# Nanobody variants against a bacterial hemerythrin-like protein

The site on this bacterial hemerythrin-like domain-containing protein is mostly helical, with nonpolar side chains lying among charged and polar ones. A binder has to cover the nonpolar surface while leaving the neighbouring polar groups either a partner or access to water. Here the binder is a 126-residue nanobody (VHH).

Target sequence: MNIFEALRISHVTQRALADNLILTQGDTAERASIFRSLRLELAAHAAAEERFFYVPLIAHDITQQPSRHGIAEHHQMDKLVEALQATDPRSPAWLAAARALHHKIHHHLEDEERSVFQLAGKVLGEDEKLSLARDYEGEFVTQRLKD

Starting nanobody: QVQLVESGGGLVQPGGSLRLSCVASGFTYNEIFVGLYGWFRQAPGKEREGLSRIHALNPSATSYSDSVKGRFTISRDNAKNTVYLQMNSLKPEDTAVYYCARAPFFTVLAEAYDYWGQGTQVTVSS

All structures and outcomes below are computed predictions, and none has been checked by experiment. Numbering runs sequentially along each chain and follows no antibody scheme. Every variant is made from the parent, the best nanobody design up to that point, and is compared with it.

## 1. N30→Y and N58→W

Next to the parent, the variant with N30→Y in CDR1 and N58→W in CDR2 is predicted to bind about equally well. Neither this variant nor the starting design settles into a reliable position on the target, so there are no contacts to interpret. The two aromatic rings bring no evident net benefit, and the parent stays.

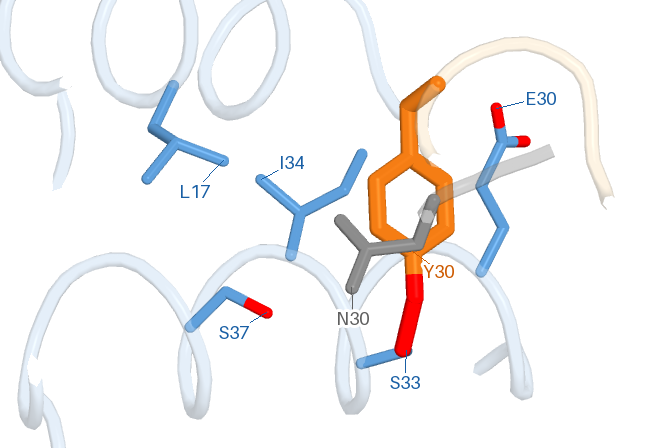
Binder mutation N30→Y, with the old side chain in gray, the new one in orange, and target residues L17, E30, S33, I34 and S37 in blue. The close-ups each come from a single predicted structure, whose polar contacts are dashed; the text goes by what most predictions agree on, which may be fewer bonds.

## 2. A61→E

All told, the A61→E variant is expected to bind more weakly. The mutation replaces a CDR2 methyl group with a longer, negatively charged side chain. A carboxylate is costly to take out of water, but with both complexes uncertain, that explanation is only a guess. A61 stays.

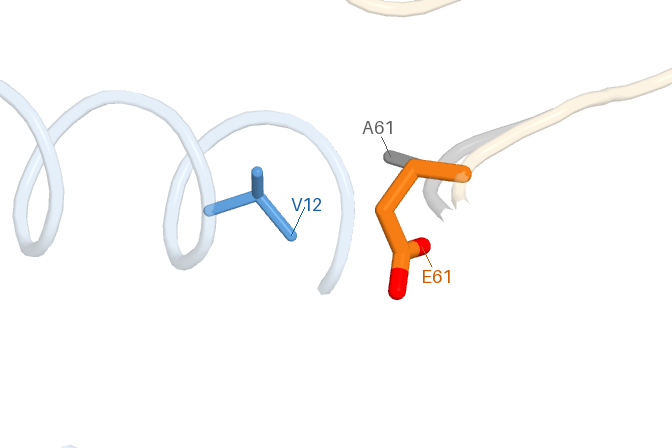
Binder mutation A61→E, shown with target V12.

## 3. Y29→F

When it comes to Y29→F in CDR1, predicted binding stays about where it was. The parent's placement is uncertain, and in the variant F29 finds no consistent partner on the target. The tyrosine hydroxyl appears to matter little in this background, and the mutation is not kept.

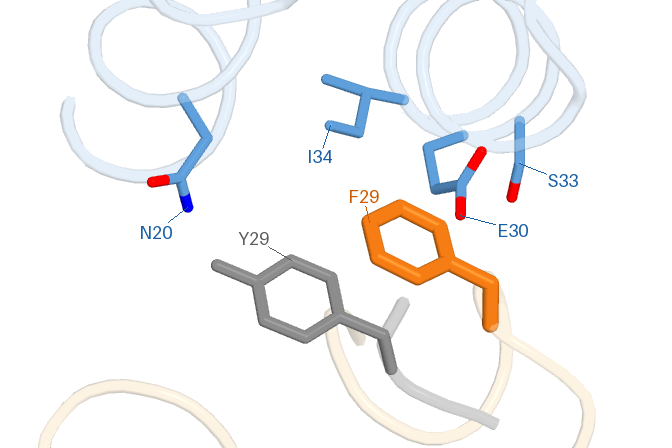
Binder mutation Y29→F, shown with target N20, E30, S33 and I34.

## 4. F105→K

Consider F105→K in CDR3, which worsens modelled binding. A flat, nonpolar ring gives way to a flexible, positively charged chain. Lost hydrophobic surface is a plausible cause, though neither complex is defined well enough to show it. The parent keeps F105.

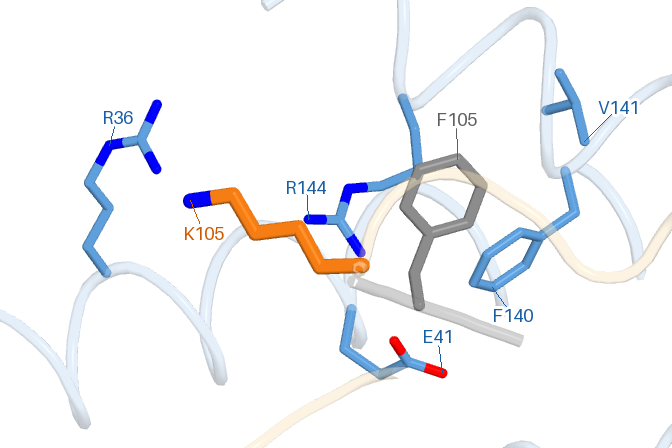
Binder mutation F105→K, shown with target R36, E41, F140, V141 and R144.

## 5. V34→A

Were the binder to take on V34→A in CDR1, the expected result would be essentially no change in binding. The alanine only grazes target T13, L17 and S37, and the parent offers no reliable contacts for comparison. Trimming this side chain has no clear effect, so V34 remains.

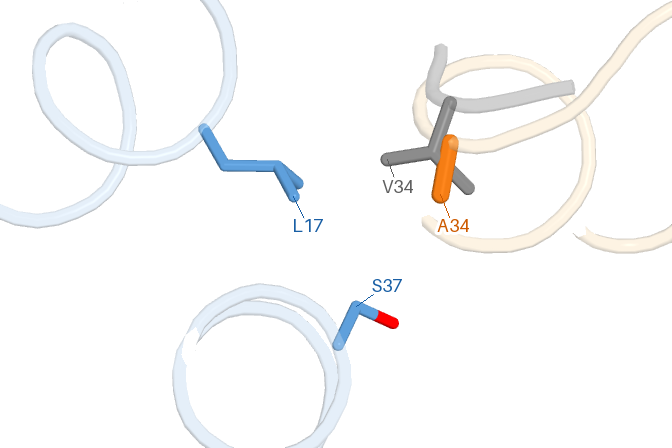
Binder mutation V34→A, shown with target L17 and S37.

## 6. V34→M and A61→L

Next to the parent, the variant with V34→M in CDR1 and A61→L in CDR2 is predicted to bind worse. Both mutations add nonpolar bulk, yet the nanobody's placement remains unresolved. The loss cannot be assigned to either one, and both are dropped.

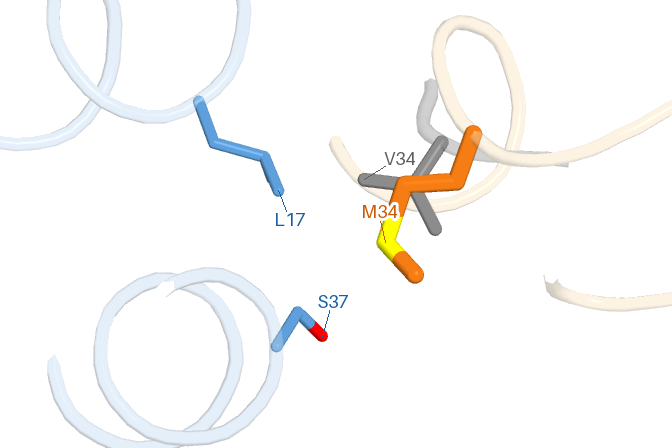
Binder mutation V34→M, shown with target L17 and S37.

## 7. Y29→R and F33→L

All told, the CDR1 variant with Y29→R and F33→L binds more strongly in the model. Where the parent has no dependable arrangement, this complex has identifiable contacts. Binder R29 hydrogen-bonds to target N20, and binder L33 rests against target A16, L17 and N20.

Arginine offers hydrogen-bond donors at the end of a long chain, and leucine may fit the helix surface more easily than a rigid ring. Because the mutations arrive together, their shares of the gain are unknown. This variant becomes the parent.

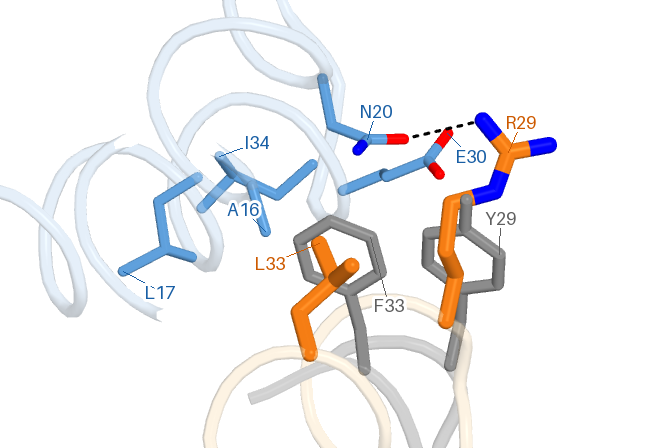
Binder mutations F33→L and Y29→R, shown with target A16, L17, N20, E30 and I34.

## 8. A61→Y

When it comes to A61→Y in CDR2, predicted binding gets better. Alanine reaches only target I9, whereas tyrosine lies across R8, I9 and V12. The gain comes even though binder F106 loses its contacts with target M1 and E137.

The broad ring probably helps by covering more of the helix. Size alone seems insufficient, since glutamate here fares worse, as does leucine paired with V34→M, although both are in an earlier background. Y61 is carried forward.

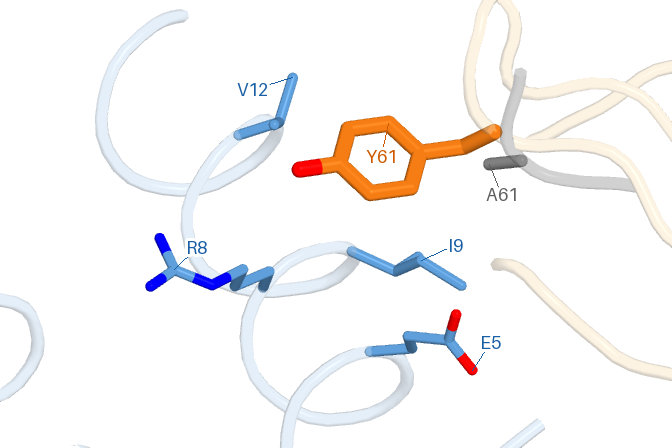
Binder mutation A61→Y, shown with target E5, R8, I9 and V12.

## 9. R29→Y

Consider R29→Y, a return to the starting CDR1 residue, which makes computed binding far worse. In this parent, binder R29 forms a salt bridge with target E30. Tyrosine instead leans on target N20 and hydrogen-bonds to it.

Those neutral contacts apparently cannot replace the charge pair. This single mutation shows that arginine matters in its own right, even with binder L33 in place. R29 stays.

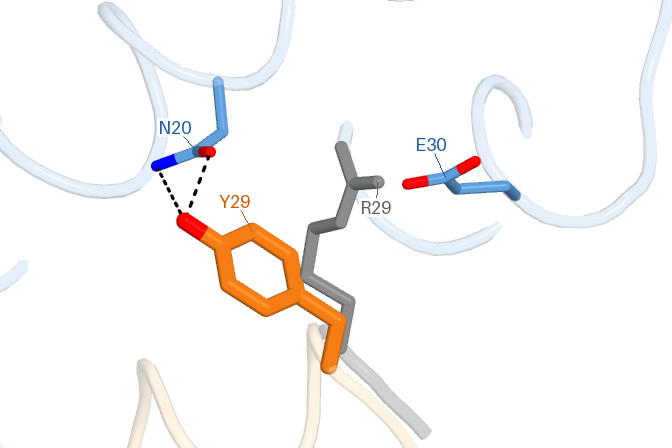
Binder mutation R29→Y, shown with target N20 and E30.

## 10. R29→K and L33→K

Were CDR1 to take on R29→K and L33→K, the result would be a predicted weakening of binding. K29 keeps the positive charge, but the salt bridge to target E30 fades to a marginal contact. K33 holds no consistent contact, whereas leucine sits against target L17 and N20. Elsewhere, binder L57 gains contact with target A16, and binder V34 loses target T13.

Lysine's shorter reach at one position and the lost nonpolar contact at the other could both contribute. Neither mutation is kept.

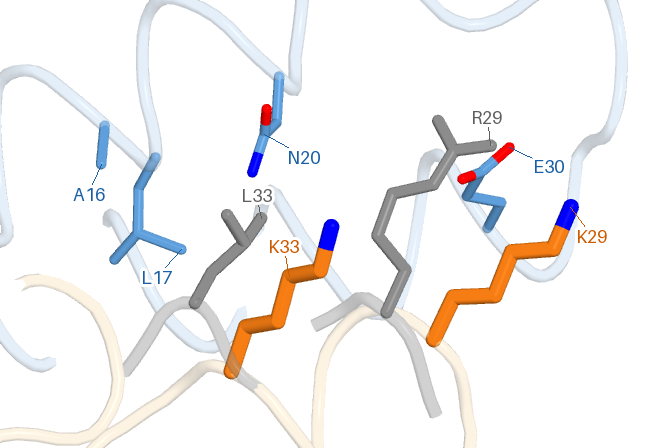
Binder mutations L33→K and R29→K, shown with target A16, L17, N20 and E30.

## 11. R53→H

Next to the parent, the R53→H variant in CDR2 is expected to bind worse. Binder R53 forms a salt bridge with target E137, while histidine does not reliably engage the target. Being shorter and mostly uncharged at neutral pH, it probably lacks both the reach and the charge for this glutamate. R53 is retained.

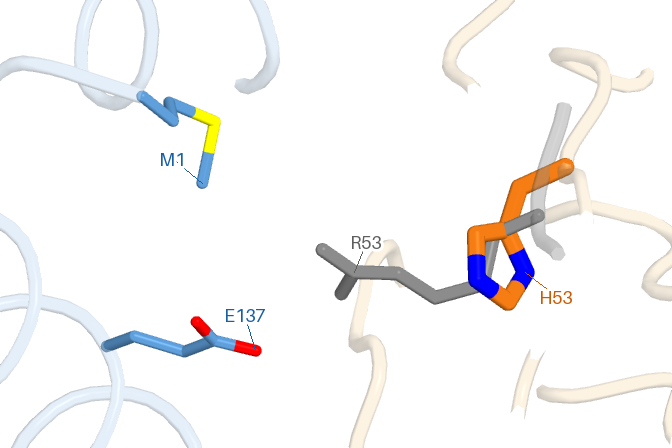
Binder mutation R53→H, shown with target M1 and E137.

## 12. N58→D and F106→W

All told, the variant with N58→D in CDR2 and F106→W in CDR3 is predicted to bind far more strongly. Binder residue 58 only brushes target V12, before and after. At 106, phenylalanine contacts target I9, and tryptophan spans both M1 and I9. Binder L57 also comes against target V12, while binder N30 loses a hydrogen bond to target S33.

The larger indole plausibly buries more nonpolar surface, but no variant separates its effect from that of the new negative charge. Both mutations enter the parent.

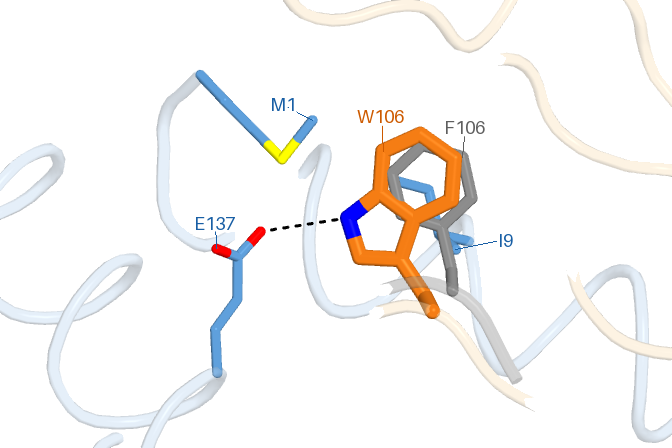
Binder mutation F106→W, shown with target M1, I9 and E137.

## 13. W106→Q and T107→F

When it comes to W106→Q with T107→F in CDR3, modelled binding gets far worse. Q106 gives up target M1, keeps I9, and adds contact with F140 and a hydrogen bond to E41. T107 only skims target V141, whereas F107 lies against target A6, I9, Y136, E137 and F140. Binder Y61 picks up target M1, but binder N30 and H55 lose their contacts with target S33 and V12, respectively.

The added contacts do not predict the outcome. Losing the indole may be costly, or the new ring may displace the other loops. The parent keeps W106 and T107.

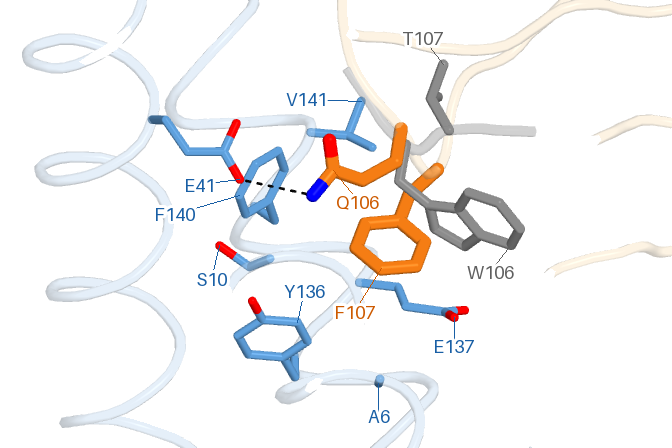
Binder mutations W106→Q and T107→F, shown with target A6, S10, E41, Y136, E137, F140 and V141.

## 14. F105→L

Consider F105→L in CDR3, which weakens predicted binding. Both side chains sit against target F140, V141 and R144, so the identity of the partners does not explain the loss. An aromatic face may meet the target's phenyl ring and arginine more fully than the smaller, branched leucine can. That reading also fits the earlier loss with lysine, and F105 stays.

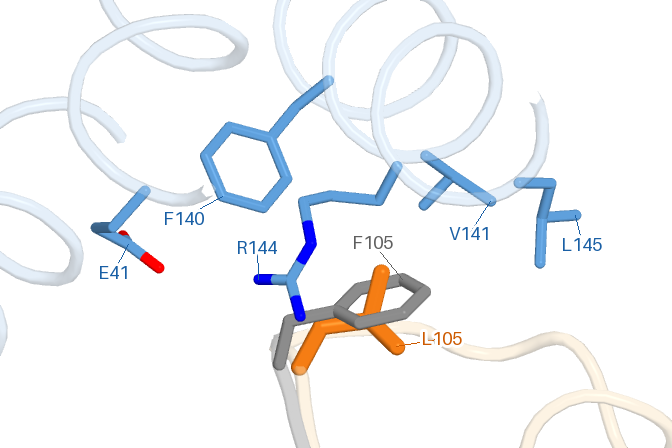
Binder mutation F105→L, shown with target E41, F140, V141, R144 and L145.

## 15. R29→Y and L33→Q

Were the binder to take on R29→Y and L33→Q in CDR1, the expected result would be weaker binding. In this parent, R29 hydrogen-bonds to target N20 and lies along target E30, while tyrosine makes only glancing contact with that glutamate. Leucine's fit against target L17 and N20 shrinks to a faint touch of N20 by glutamine.

Binder N30 gains a hydrogen bond to target S33, apparently too little to offset the loosening at both mutated positions. The parent is unchanged.

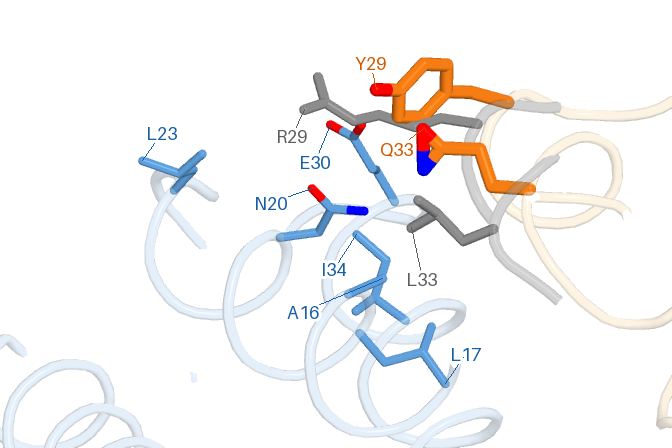
Binder mutations L33→Q and R29→Y, shown with target A16, L17, N20, L23, E30 and I34.

## 16. V108→W

Next to the parent, the V108→W variant in CDR3 is predicted to bind better. Valine has no persistent partner on the target, and tryptophan only just reaches target E137. So slight a contact does not explain the gain. The bulky ring might influence the shape of the loop, but that is conjecture. W108 is carried forward.

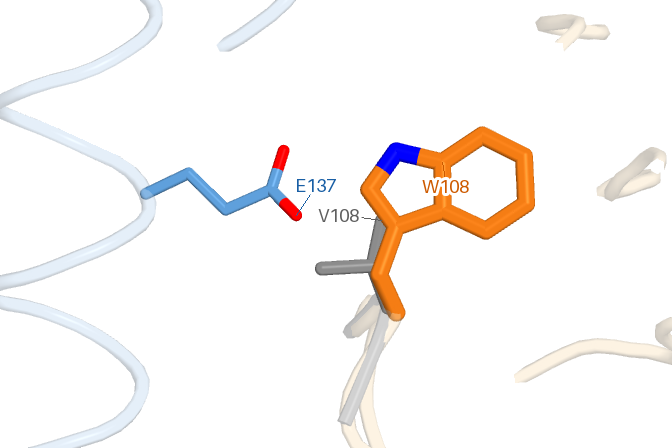
Binder mutation V108→W, shown with target E137.

## 17. F105→T and L109→M

All told, the CDR3 variant with F105→T and L109→M binds more weakly in the model. Threonine keeps contact with target F140 but loses V141 and R144. Binder residue 109 stays at the fringe of target V141 and L145 with either side chain, and binder V34 gains contact with target T13.

Loss of the ring would fit the other results at 105, although a contribution from methionine cannot be excluded. Both mutations are dropped.

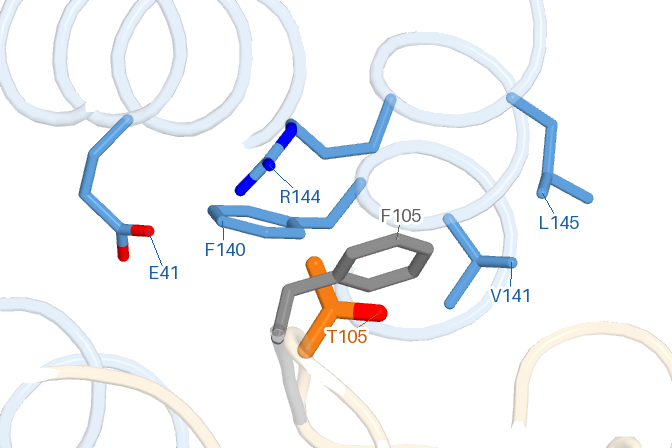
Binder mutation F105→T, shown with target E41, F140, V141, R144 and L145.

## The final design

The best design overall is variant 16, which carries Y29→R, F33→L, N58→D, A61→Y, F106→W and V108→W. It is predicted to bind far better than the starting nanobody, and its modelled interface is well defined.

Final sequence: QVQLVESGGGLVQPGGSLRLSCVASGFTRNEILVGLYGWFRQAPGKEREGLSRIHALDPSYTSYSDSVKGRFTISRDNAKNTVYLQMNSLKPEDTAVYYCARAPFWTWLAEAYDYWGQGTQVTVSS

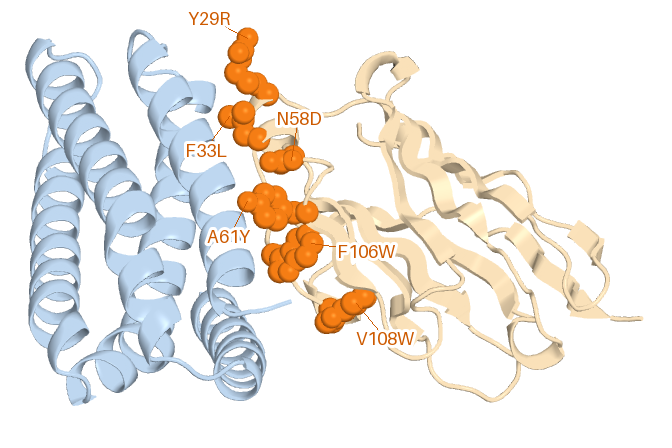
The whole final complex, with the target in pale blue, the binder in pale orange, and the side chains that differ from the start as orange spheres.

## What this target wants from a binder

The predictions favor nonpolar and aromatic contact along the helices, together with arginines that pair with target glutamates. In CDR1, that means arginine at 29 for the salt bridge to target E30, and leucine at 33 against target L17, N20 and I34, although position 33 is never varied alone. Binder N30 hydrogen-bonds to target S37 and rests on target S33 and I34, while binder V34 meets target L17.

In CDR2, the predictions favor arginine at 53 for target E137 and tyrosine at 61 over target R8 and I9. Binder H55, which is never mutated, hydrogen-bonds to target T13 and the backbone of I9, and binder L57 covers target V12.

In CDR3, they favor phenylalanine at 105 against target F140, V141 and R144, and tryptophan at 106 against target M1 and I9, the latter introduced together with binder D58. Tryptophan at 108 also helps, for reasons the contacts leave open.

The predictions argue against replacing either arginine, against nonaromatic residues at 105, and against glutamate at 61. Combinations that put lysine or glutamine at 33, or pair Q106 with F107, also fare worse. Extra contacts are no guarantee of stronger predicted binding when existing ones are lost in exchange.